User: What surface does this minibinder cover on its target, a DUF6984 family protein from Xanthomonas campestris?
Target: MNMRALYEFEKNLIDRVAESISGEAGVQLRLDARAASAVDCYSDYSKVSFIIDGYERPLYRGQRQFPAEIRAFDSDEEELTLNLYGDSNGRLFELEVIRWGGGQVISPRWDSLSIF
Starting binder: PPEYYGSEGYRKFLDSKYRAELRRLLRKAASKKGLSYEQRKEIVKLYNEYLKDGATEEIVLKFLNSEELKKIFGEEDVEKIIKEFKEFVKELQ

Predicted complex (target, then binder):
């Protein structure tokens, strides 16, 4: 398992999602992002798992999308849907990327990121 | 993928495998049919609602057989997706 620091665009994405969440859940998500490392699960950026320093993640019991609709475009202009998930405790867990044009994710244009 | 995973470790392994295959199947069908942005959003909503407690074969088949997904893709396309998913499950074992 090769852990890496979060990319700046990942920090920005998570921070923008956290801004849209009121109360303690938004605060926790920001704290999680500051303490997280990332693992790239596939070669094509279709799934990133997060590991939070000092947090003993429970055994898997599902995952919940944070309440944000996230859209971007790949380098060839194909639409991407991004799902940012928390674990059963609401802690930062996983980023999933769906490329609707088919094929592997190429290289997302992070300046195209929209969060609703 | 070790068969000796405990029930909860194996659950995440299966969830990851099933979600990866679902992404492949759903995006292929959506591209072929030329689905709109709103239809894609509805697929994602259904996907997240059905799979929230972790993907299992039973839960995925309930998702794929949902009336909402049939309305989006049509019964013929959903039947193809179900067939391919079942074949994936057989090969995974």
């Amino acid at each position: 398992m090769n852990m890496r620091a979060l990319y700046e665009f990942e920090k920005n994405l998570i921070d923008r999602v956290a801004e849209s969440i009121s109360g303690e859940a938004g605060v926790q998500l920001r704290l999680d992002a500051r303490a997280a490392s990332a693992v790239d699960c596939y070669s094509d950026y279709s799934k990133v798992s997060f590991i939070i320093d000092g947090y003993e993640r429970p055994l898997y019991r599902g995952q919940r999308q944070f309440p944000a609709e996230i859209r971007a475009f790949d380098s060839d202009e194909e639409e991407l849907t991004l799902n940012l998930y928390g674990d059963s405790n609401g802690r930062l867990f996983e980023l999933e990327v769906i490329r609707w044009g088919g094929g592997q994710v190429i290289s997302p244009r992070w300046d195209s990121l929209s969060i609703f | 993928p070790p068969e000796y995973y405990g029930s909860e470790g194996y659950r995440k392994f299966l969830d990851s495998k099933y979600r990866a295959e679902l992404r492949r199947l759903l995006r292929k069908a959506a591209s072929k049919k030329g689905l709109s942005y709103e239809q894609r959003k509805e697929i994602v909503k259904l996907y997240n609602e059905y799979l929230k407690d972790g993907a299992t074969e039973e839960i995925v088949l309930k998702f794929l057989n949902s009336e909402e997904l049939k309305k989006i893709f049509g019964e013929e396309d959903v039947e193809k997706i179900i067939k391919e998913f079942k074949e994936f499950v057989k090969e995974l074992q």

Reply: It covers a sheet and its neighboring loops. Binder helix 1 runs from target L59 and Y60 toward W100, helix 2 crosses the strands bearing E69, E79 and Y85, and the following loop meets target Q63 and R64. All structures and binding outcomes here are computed estimates, never measured.

User: Each candidate is built on the reference, the best design so far. Binder K41 lies against target E69 in a salt bridge. Assess whether K41->Y damages predicted binding.

Reply: It does; predicted binding suffers badly. Tyrosine hydrogen-bonds to E69, while binder K52 stops resting against target R64. A neutral, bulky ring may suit this acidic spot less than flexible lysine does.

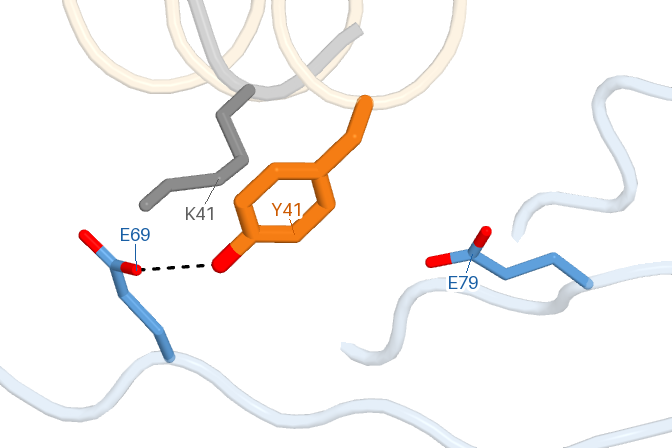
K41->Y near target E69 and E79, with the old side chain gray, the new one orange and target residues blue. Only one of the repeated predictions is pictured each time, with dashes for its possible hydrogen bonds; the discussion ignores those that don't recur across predictions.

User: Binder loop residue K52 rests against target R64, and its backbone hydrogen-bonds to Q63 and R64. Does K52->P push predicted affinity up or down?

Reply: Down, sharply. Proline keeps no stable contact, and binder Y37 and K41 lose their links to target E69. Proline has no amide hydrogen and restricts the backbone, which probably spoils the loop's pairing.

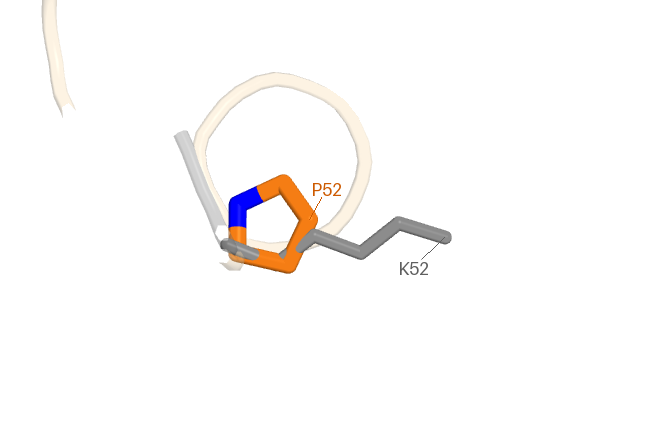
K52->P, with the old binder laid onto the new pose and no target residue close enough to draw.

User: Binder R40 forms a salt bridge with target E79 and touches W100, while binder D53 pairs with target R64. Any predicted benefit from R40->D with D53->R?

Reply: None. It's a major predicted liability, with no reliable placement on the target. Both substitutions turn opposite charges into like ones, so either could be responsible.

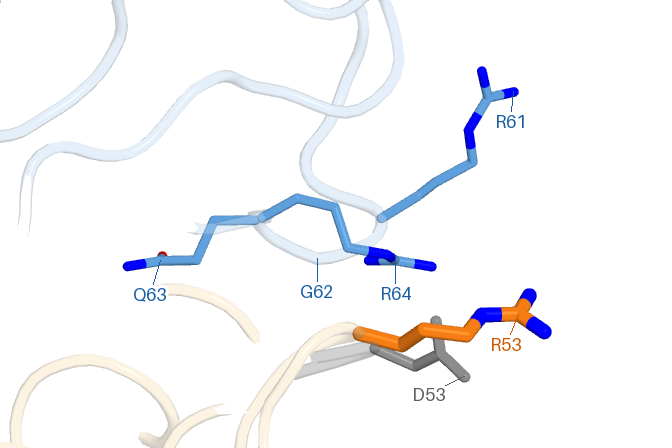
D53->R laid onto the earlier pose, near target R61, G62, Q63 and R64.

User: Binder E8 touches target L59, and K52 holds target Q63 and R64. Characterise the predicted outcome of E8->P with K52->R.

Reply: Essentially unchanged binding is predicted, so the reference stays. Proline still touches L59, and arginine keeps the backbone bonds despite sitting near positive R64. That suggests the backbone matters most at position 52.

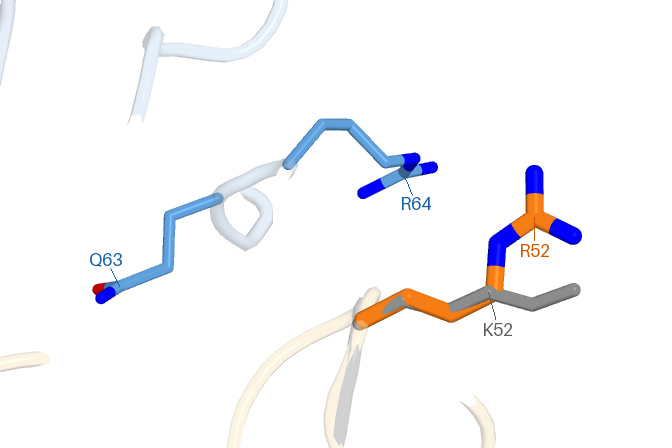
K52->R beside target Q63 and R64.

User: Binder K12 lies against target Y60 and F93, hydrogen-bonds to Q63 and pairs with E94, close to positive K47. True or false: K12->R would outperform the reference in predicted binding.

Reply: False, it is expected to underperform. Arginine keeps the aromatic contacts but loses Q63 and E94, although binder R11 gains a bond to target Y60's backbone. Positive charge seems insufficient; lysine's smaller tip may fit better.

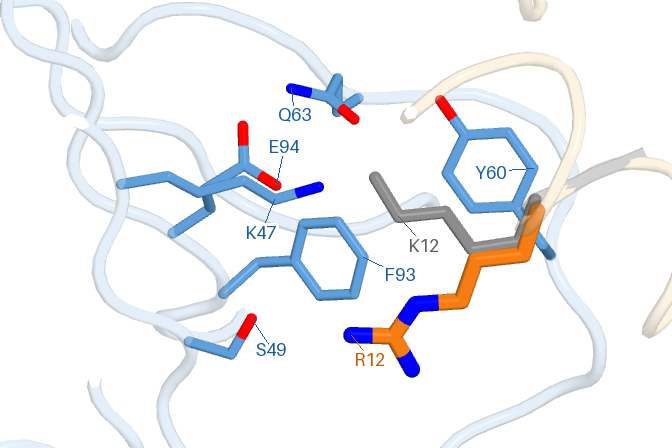
K12->R among target K47, Y60, Q63, F93 and E94.

User: Binder D15 touches and hydrogen-bonds to target Y60, and binder A20 just grazes target Y42. Is the predicted effect of D15->K with A20->Y positive, negative or null?

Reply: Strongly negative, with no dependable complex predicted. Lysine cannot accept a hydrogen bond as aspartate does, and tyrosine may crowd alanine's space. Their effects cannot be separated.

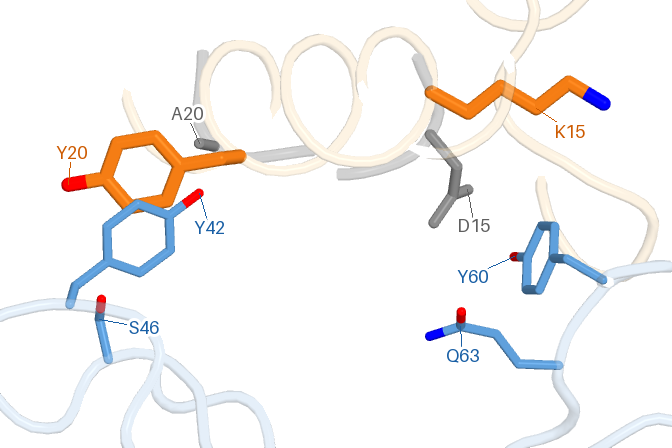
D15->K and A20->Y laid onto the earlier pose, near target Y42, S46, Y60 and Q63.

User: Binder Y47 touches and hydrogen-bonds to target E96, and D53 pairs with target R64. Assess whether Y47->F with D53->E harms modelled binding.

Reply: It does, severely; the modelled binder finds no convincing position. Phenylalanine lacks the hydroxyl that bonds to E96, and glutamate moves the loop's charge outward. Either small change might matter.

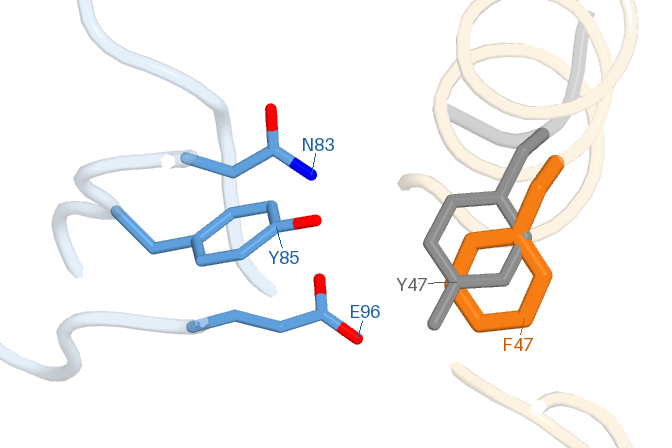
Y47->F near target N83, Y85 and E96.

User: Binder R19 leans on target Q63, and binder V44 on target T81 and W100. In your opinion, do R19->E and V44->I raise or lower predicted affinity?

Reply: They lower it greatly, leaving the predicted arrangement uncertain. Glutamate adds negative charge facing a fairly acidic sheet, and isoleucine adds greasy bulk beside polar residues. Neither is isolated as the cause.

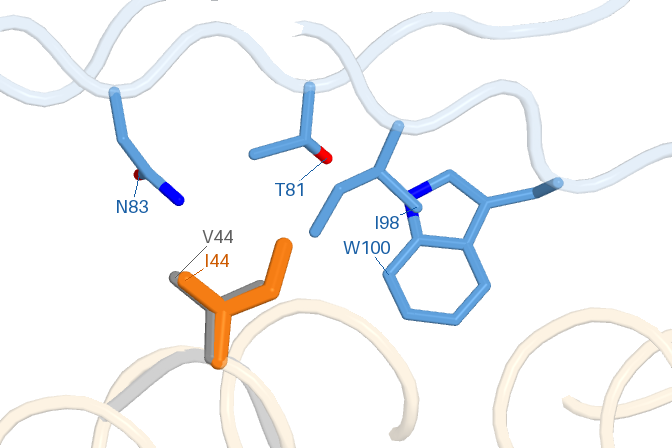
V44->I laid onto the earlier pose, near target T81, N83, I98 and W100.

User: Back to binder K52, with its backbone bonds to target Q63 and R64. Any predicted gain from K52->Q?

Reply: No real benefit or harm is predicted, and it isn't kept. Glutamine retains those bonds and adds one to R64, while binder Y37 and K41 lose some contact with target E69. Again, preserving the backbone pairing seems to be what counts here.

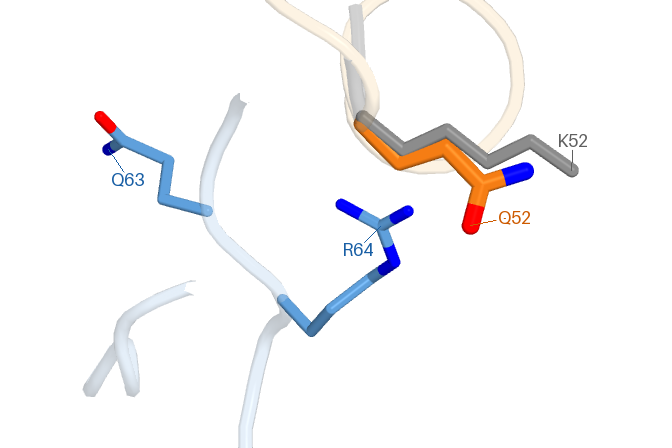
K52->Q beside target Q63 and R64.

User: Binder R23 lies against target E96 and I98, forming a salt bridge with E96. How would you characterise predicted binding with R23->F?

Reply: Improved, and this candidate becomes the reference. Phenylalanine gives up E96 and nestles against target I98 and W100. Binder N48 gains a hydrogen bond to target N83, though some contact with E69 goes. Covering that hydrophobic patch probably outweighs the salt bridge.

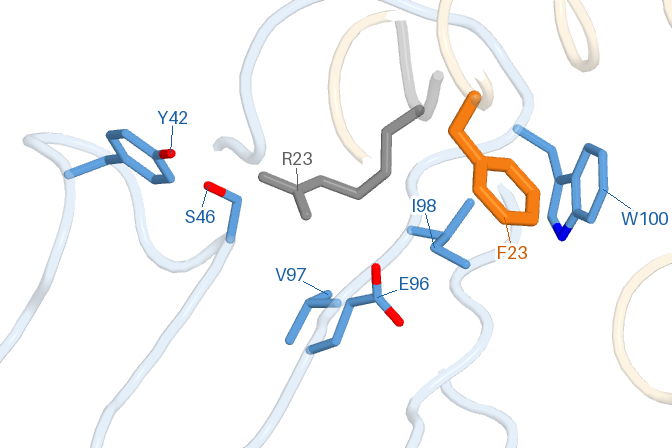
R23->F near target Y42, E96, I98 and W100.

User: Binder R27 lies along target W100 and G102. True or false: R27->Q would beat the new reference in predicted binding.

Reply: False, it is expected to fall far short. Glutamine keeps G102 and bonds to the backbone of target R99, but leaves W100. Arginine's long, positive side chain likely suits the tryptophan ring better.

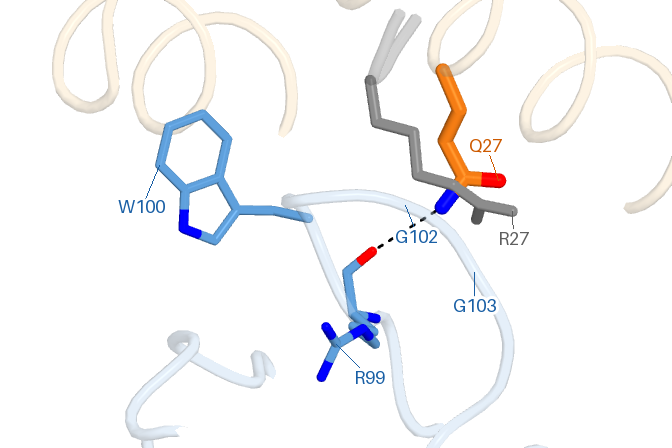
R27->Q near target R99, W100, G102 and G103.

User: Binder K12 pairs with target E94, and R27 covers target W100. Is the predicted effect of K12->E with R27->Q positive, negative or null?

Reply: Heavily negative, and no trustworthy binding mode emerges. R27->Q is already costly alone, and glutamate facing E94 plausibly adds repulsion.

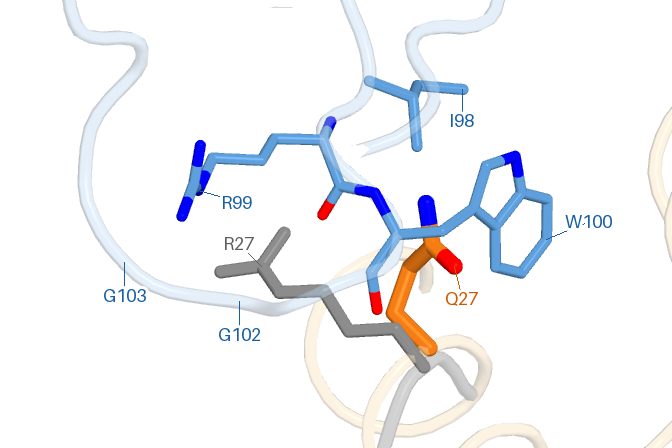
R27->Q laid onto the earlier pose, near target I98, R99, W100 and G102.

User: In this reference, binder E8 only brushes target Y60, while D15 hydrogen-bonds to it. Assess whether E8->R with D15->H damages predicted binding.

Reply: It does; predicted binding suffers greatly. Arginine reaches target L59, and histidine touches Y60 without the hydrogen bond. Binder R19 gains a bond to target Y85, but K12 loses target Q63 and E94. Together the substitutions may unsettle this end of helix 1.

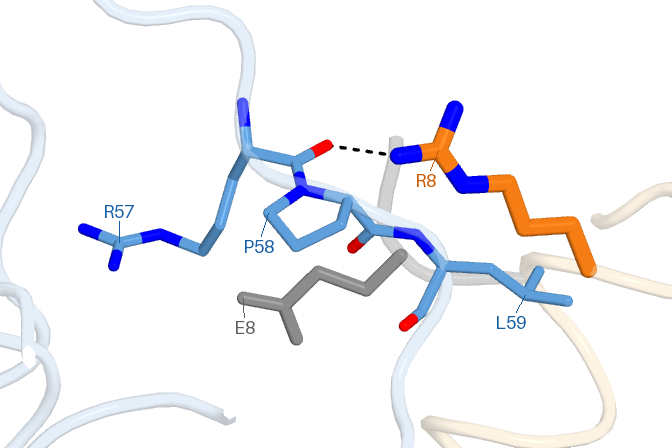
E8->R near target R57, P58 and L59, with the old binder laid onto the new pose.

User: Binder K12 sits between target K47 and E94, also contacting Y60, Q63 and F93. Does K12->E alone move predicted affinity up or down?

Reply: Far down. Glutamate retains only Y60, and further away binder Y47 loses target E96 and N48 loses target N83. Pairing with E94 apparently matters more than avoiding the like charge of K47.

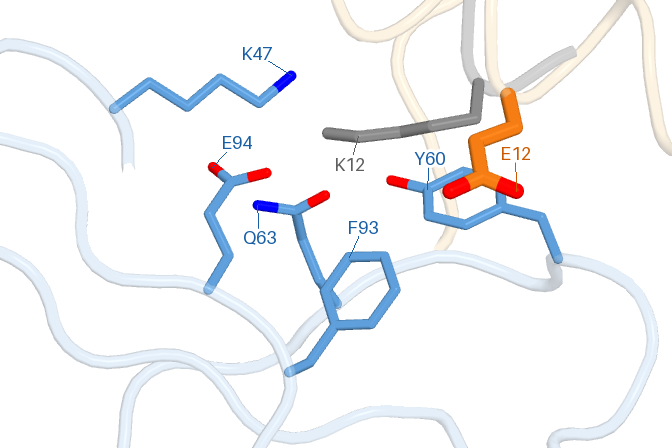
K12->E among target K47, Y60, Q63, F93 and E94.

User: Binder Y37 rests against target R71 and E79, and V44 against target T81 and W100. Any predicted benefit from Y37->W with V44->N?

Reply: Yes, a predicted benefit, and both substitutions join F23 in the reference. Tryptophan keeps R71 and E79 and extends to target I70 and F116. Asparagine keeps T81, leaves W100 and hydrogen-bonds to target E69 and N83. Binder K41 and K45 now touch E69, though K41's salt bridge goes. Broader ring coverage and a better polar match could both contribute.

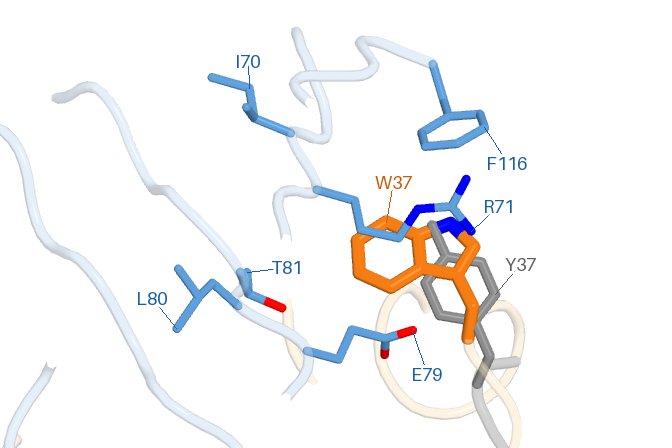
Y37->W near target I70, R71, E79 and F116.

User: Binder R11 touches target Y60 and bonds to its backbone, near positive R61, while D53 pairs with target R64. Characterise the predicted outcome of R11->L with D53->E.

Reply: Predicted binding is about the same, and neither is carried forward. Leucine only skims Y60, and glutamate merely brushes target R61, G62 and R64. These contacts look dispensable, unless removing repulsion from R61 offsets their loss. This also points to Y47->F as the likelier cause of the earlier drop with D53->E, although the reference differs.

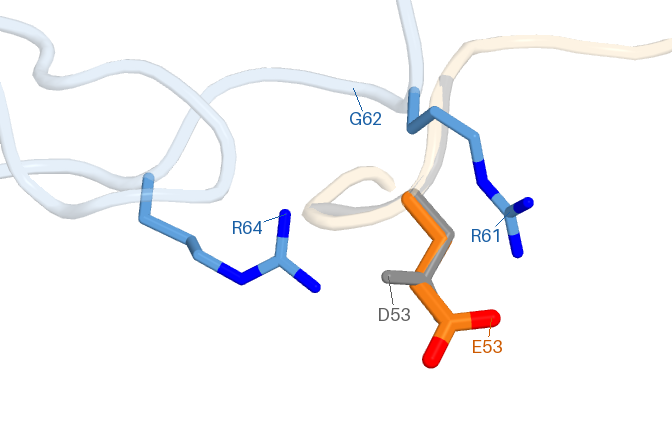
D53->E near target R61, G62 and R64.

User: Binder N44 touches target T81 and hydrogen-bonds to E69 and N83. True or false: N44->K would outdo the reference in predicted binding.

Reply: False, it is expected to do far worse, with no credible docked position. Although E69 offers an opposite charge, lysine is probably too long for a site that accommodates valine and asparagine.

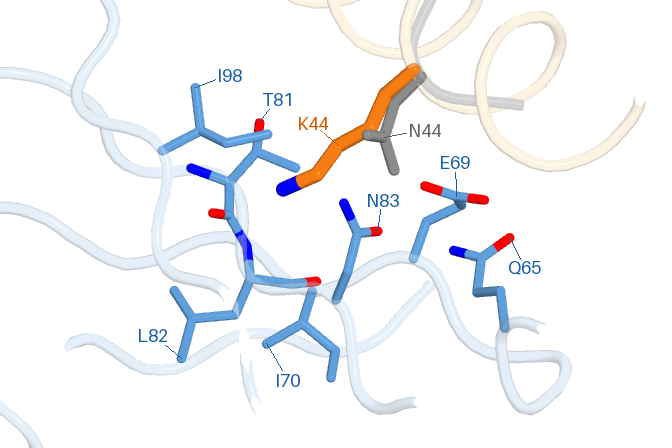
N44->K laid onto the earlier pose, near target E69, T81, N83 and I98.

User: Binder K12 links target Y60, Q63, F93 and E94, and binder N48 hydrogen-bonds to target Q65, N83 and Y85. Is the predicted effect of K12->V with N48->F positive, negative or null?

Reply: Negative, by a wide margin. Valine touches only Y60, while phenylalanine lies against asparagine's former partners without hydrogen-bonding. Both remove polar links, so either or both may explain it.

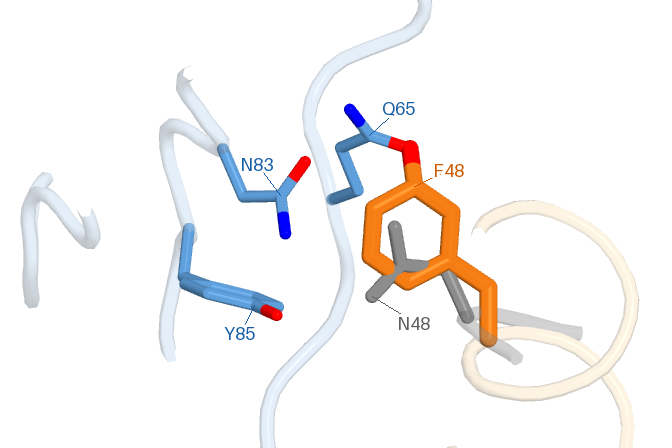
N48->F beside target Q65, N83 and Y85.

User: Binder K41 and K45 both rest against target E69. Assess whether K41->R with K45->P hurts predicted binding.

Reply: It does; predicted binding suffers, and the reference stays. Both new residues hardly reach E69, binder W37 loses target I70, and R11 loses its bond to target Y60. Proline may distort helix 2, but arginine's share is unknown.

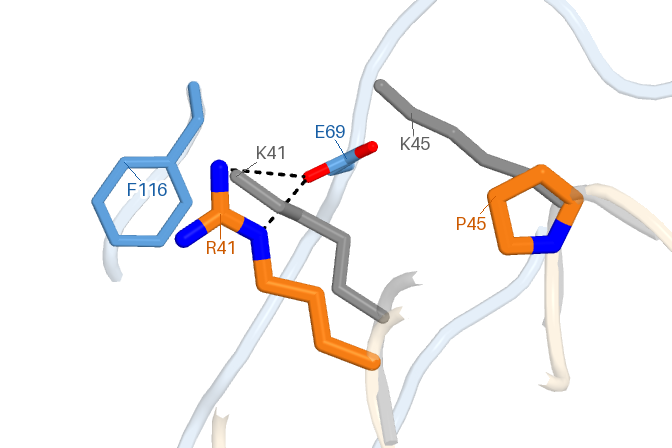
K41->R and K45->P near target E69 and F116.

User: Which design comes out best overall?

Reply: The one carrying R23->F, Y37->W and V44->N, which is predicted to bind better than the start, with a confidently modelled interface.
Final binder: PPEYYGSEGYRKFLDSKYRAELFRLLRKAASKKGLSWEQRKEINKLYNEYLKDGATEEIVLKFLNSEELKKIFGEEDVEKIIKEFKEFVKELQ

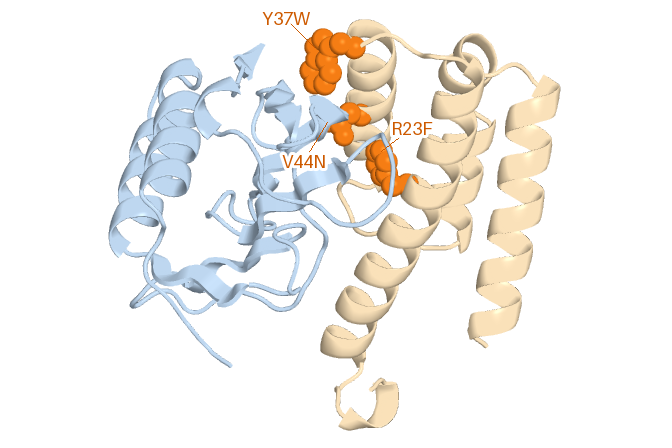
The whole final complex, target pale blue and binder pale orange, with side chains that differ from the start as orange spheres.

User: What does this target want from a binder?

Reply: The predictions favor covering its hydrophobic patches while keeping its polar groups paired. On helix 1, that means phenylalanine at 23 against target I98 and W100, arginine at 27 along W100, and lysine at 12 reaching target Q63 and E94. On helix 2, they favor a large ring at 37 over target I70, R71 and F116, together with a compact polar residue at 44 for target E69 and N83, a pair only tested jointly.

They also support keeping binder K41 beside target E69. Binder D15, R40, Y47 and N48 look worth preserving for their polar bonds, though each is changed only alongside another residue. Position 52 accepts lysine, arginine or glutamine, apparently because its backbone does the work, and positions 8, 11 and 53 show some tolerance.

The predictions disfavor proline at 52 and probably at 45, reversing the charge at 12, shortening R27 to glutamine, tyrosine at 41 and lysine at 44. Salt bridges alone are a poor guide, since both predicted improvements give one up while gaining aromatic contact.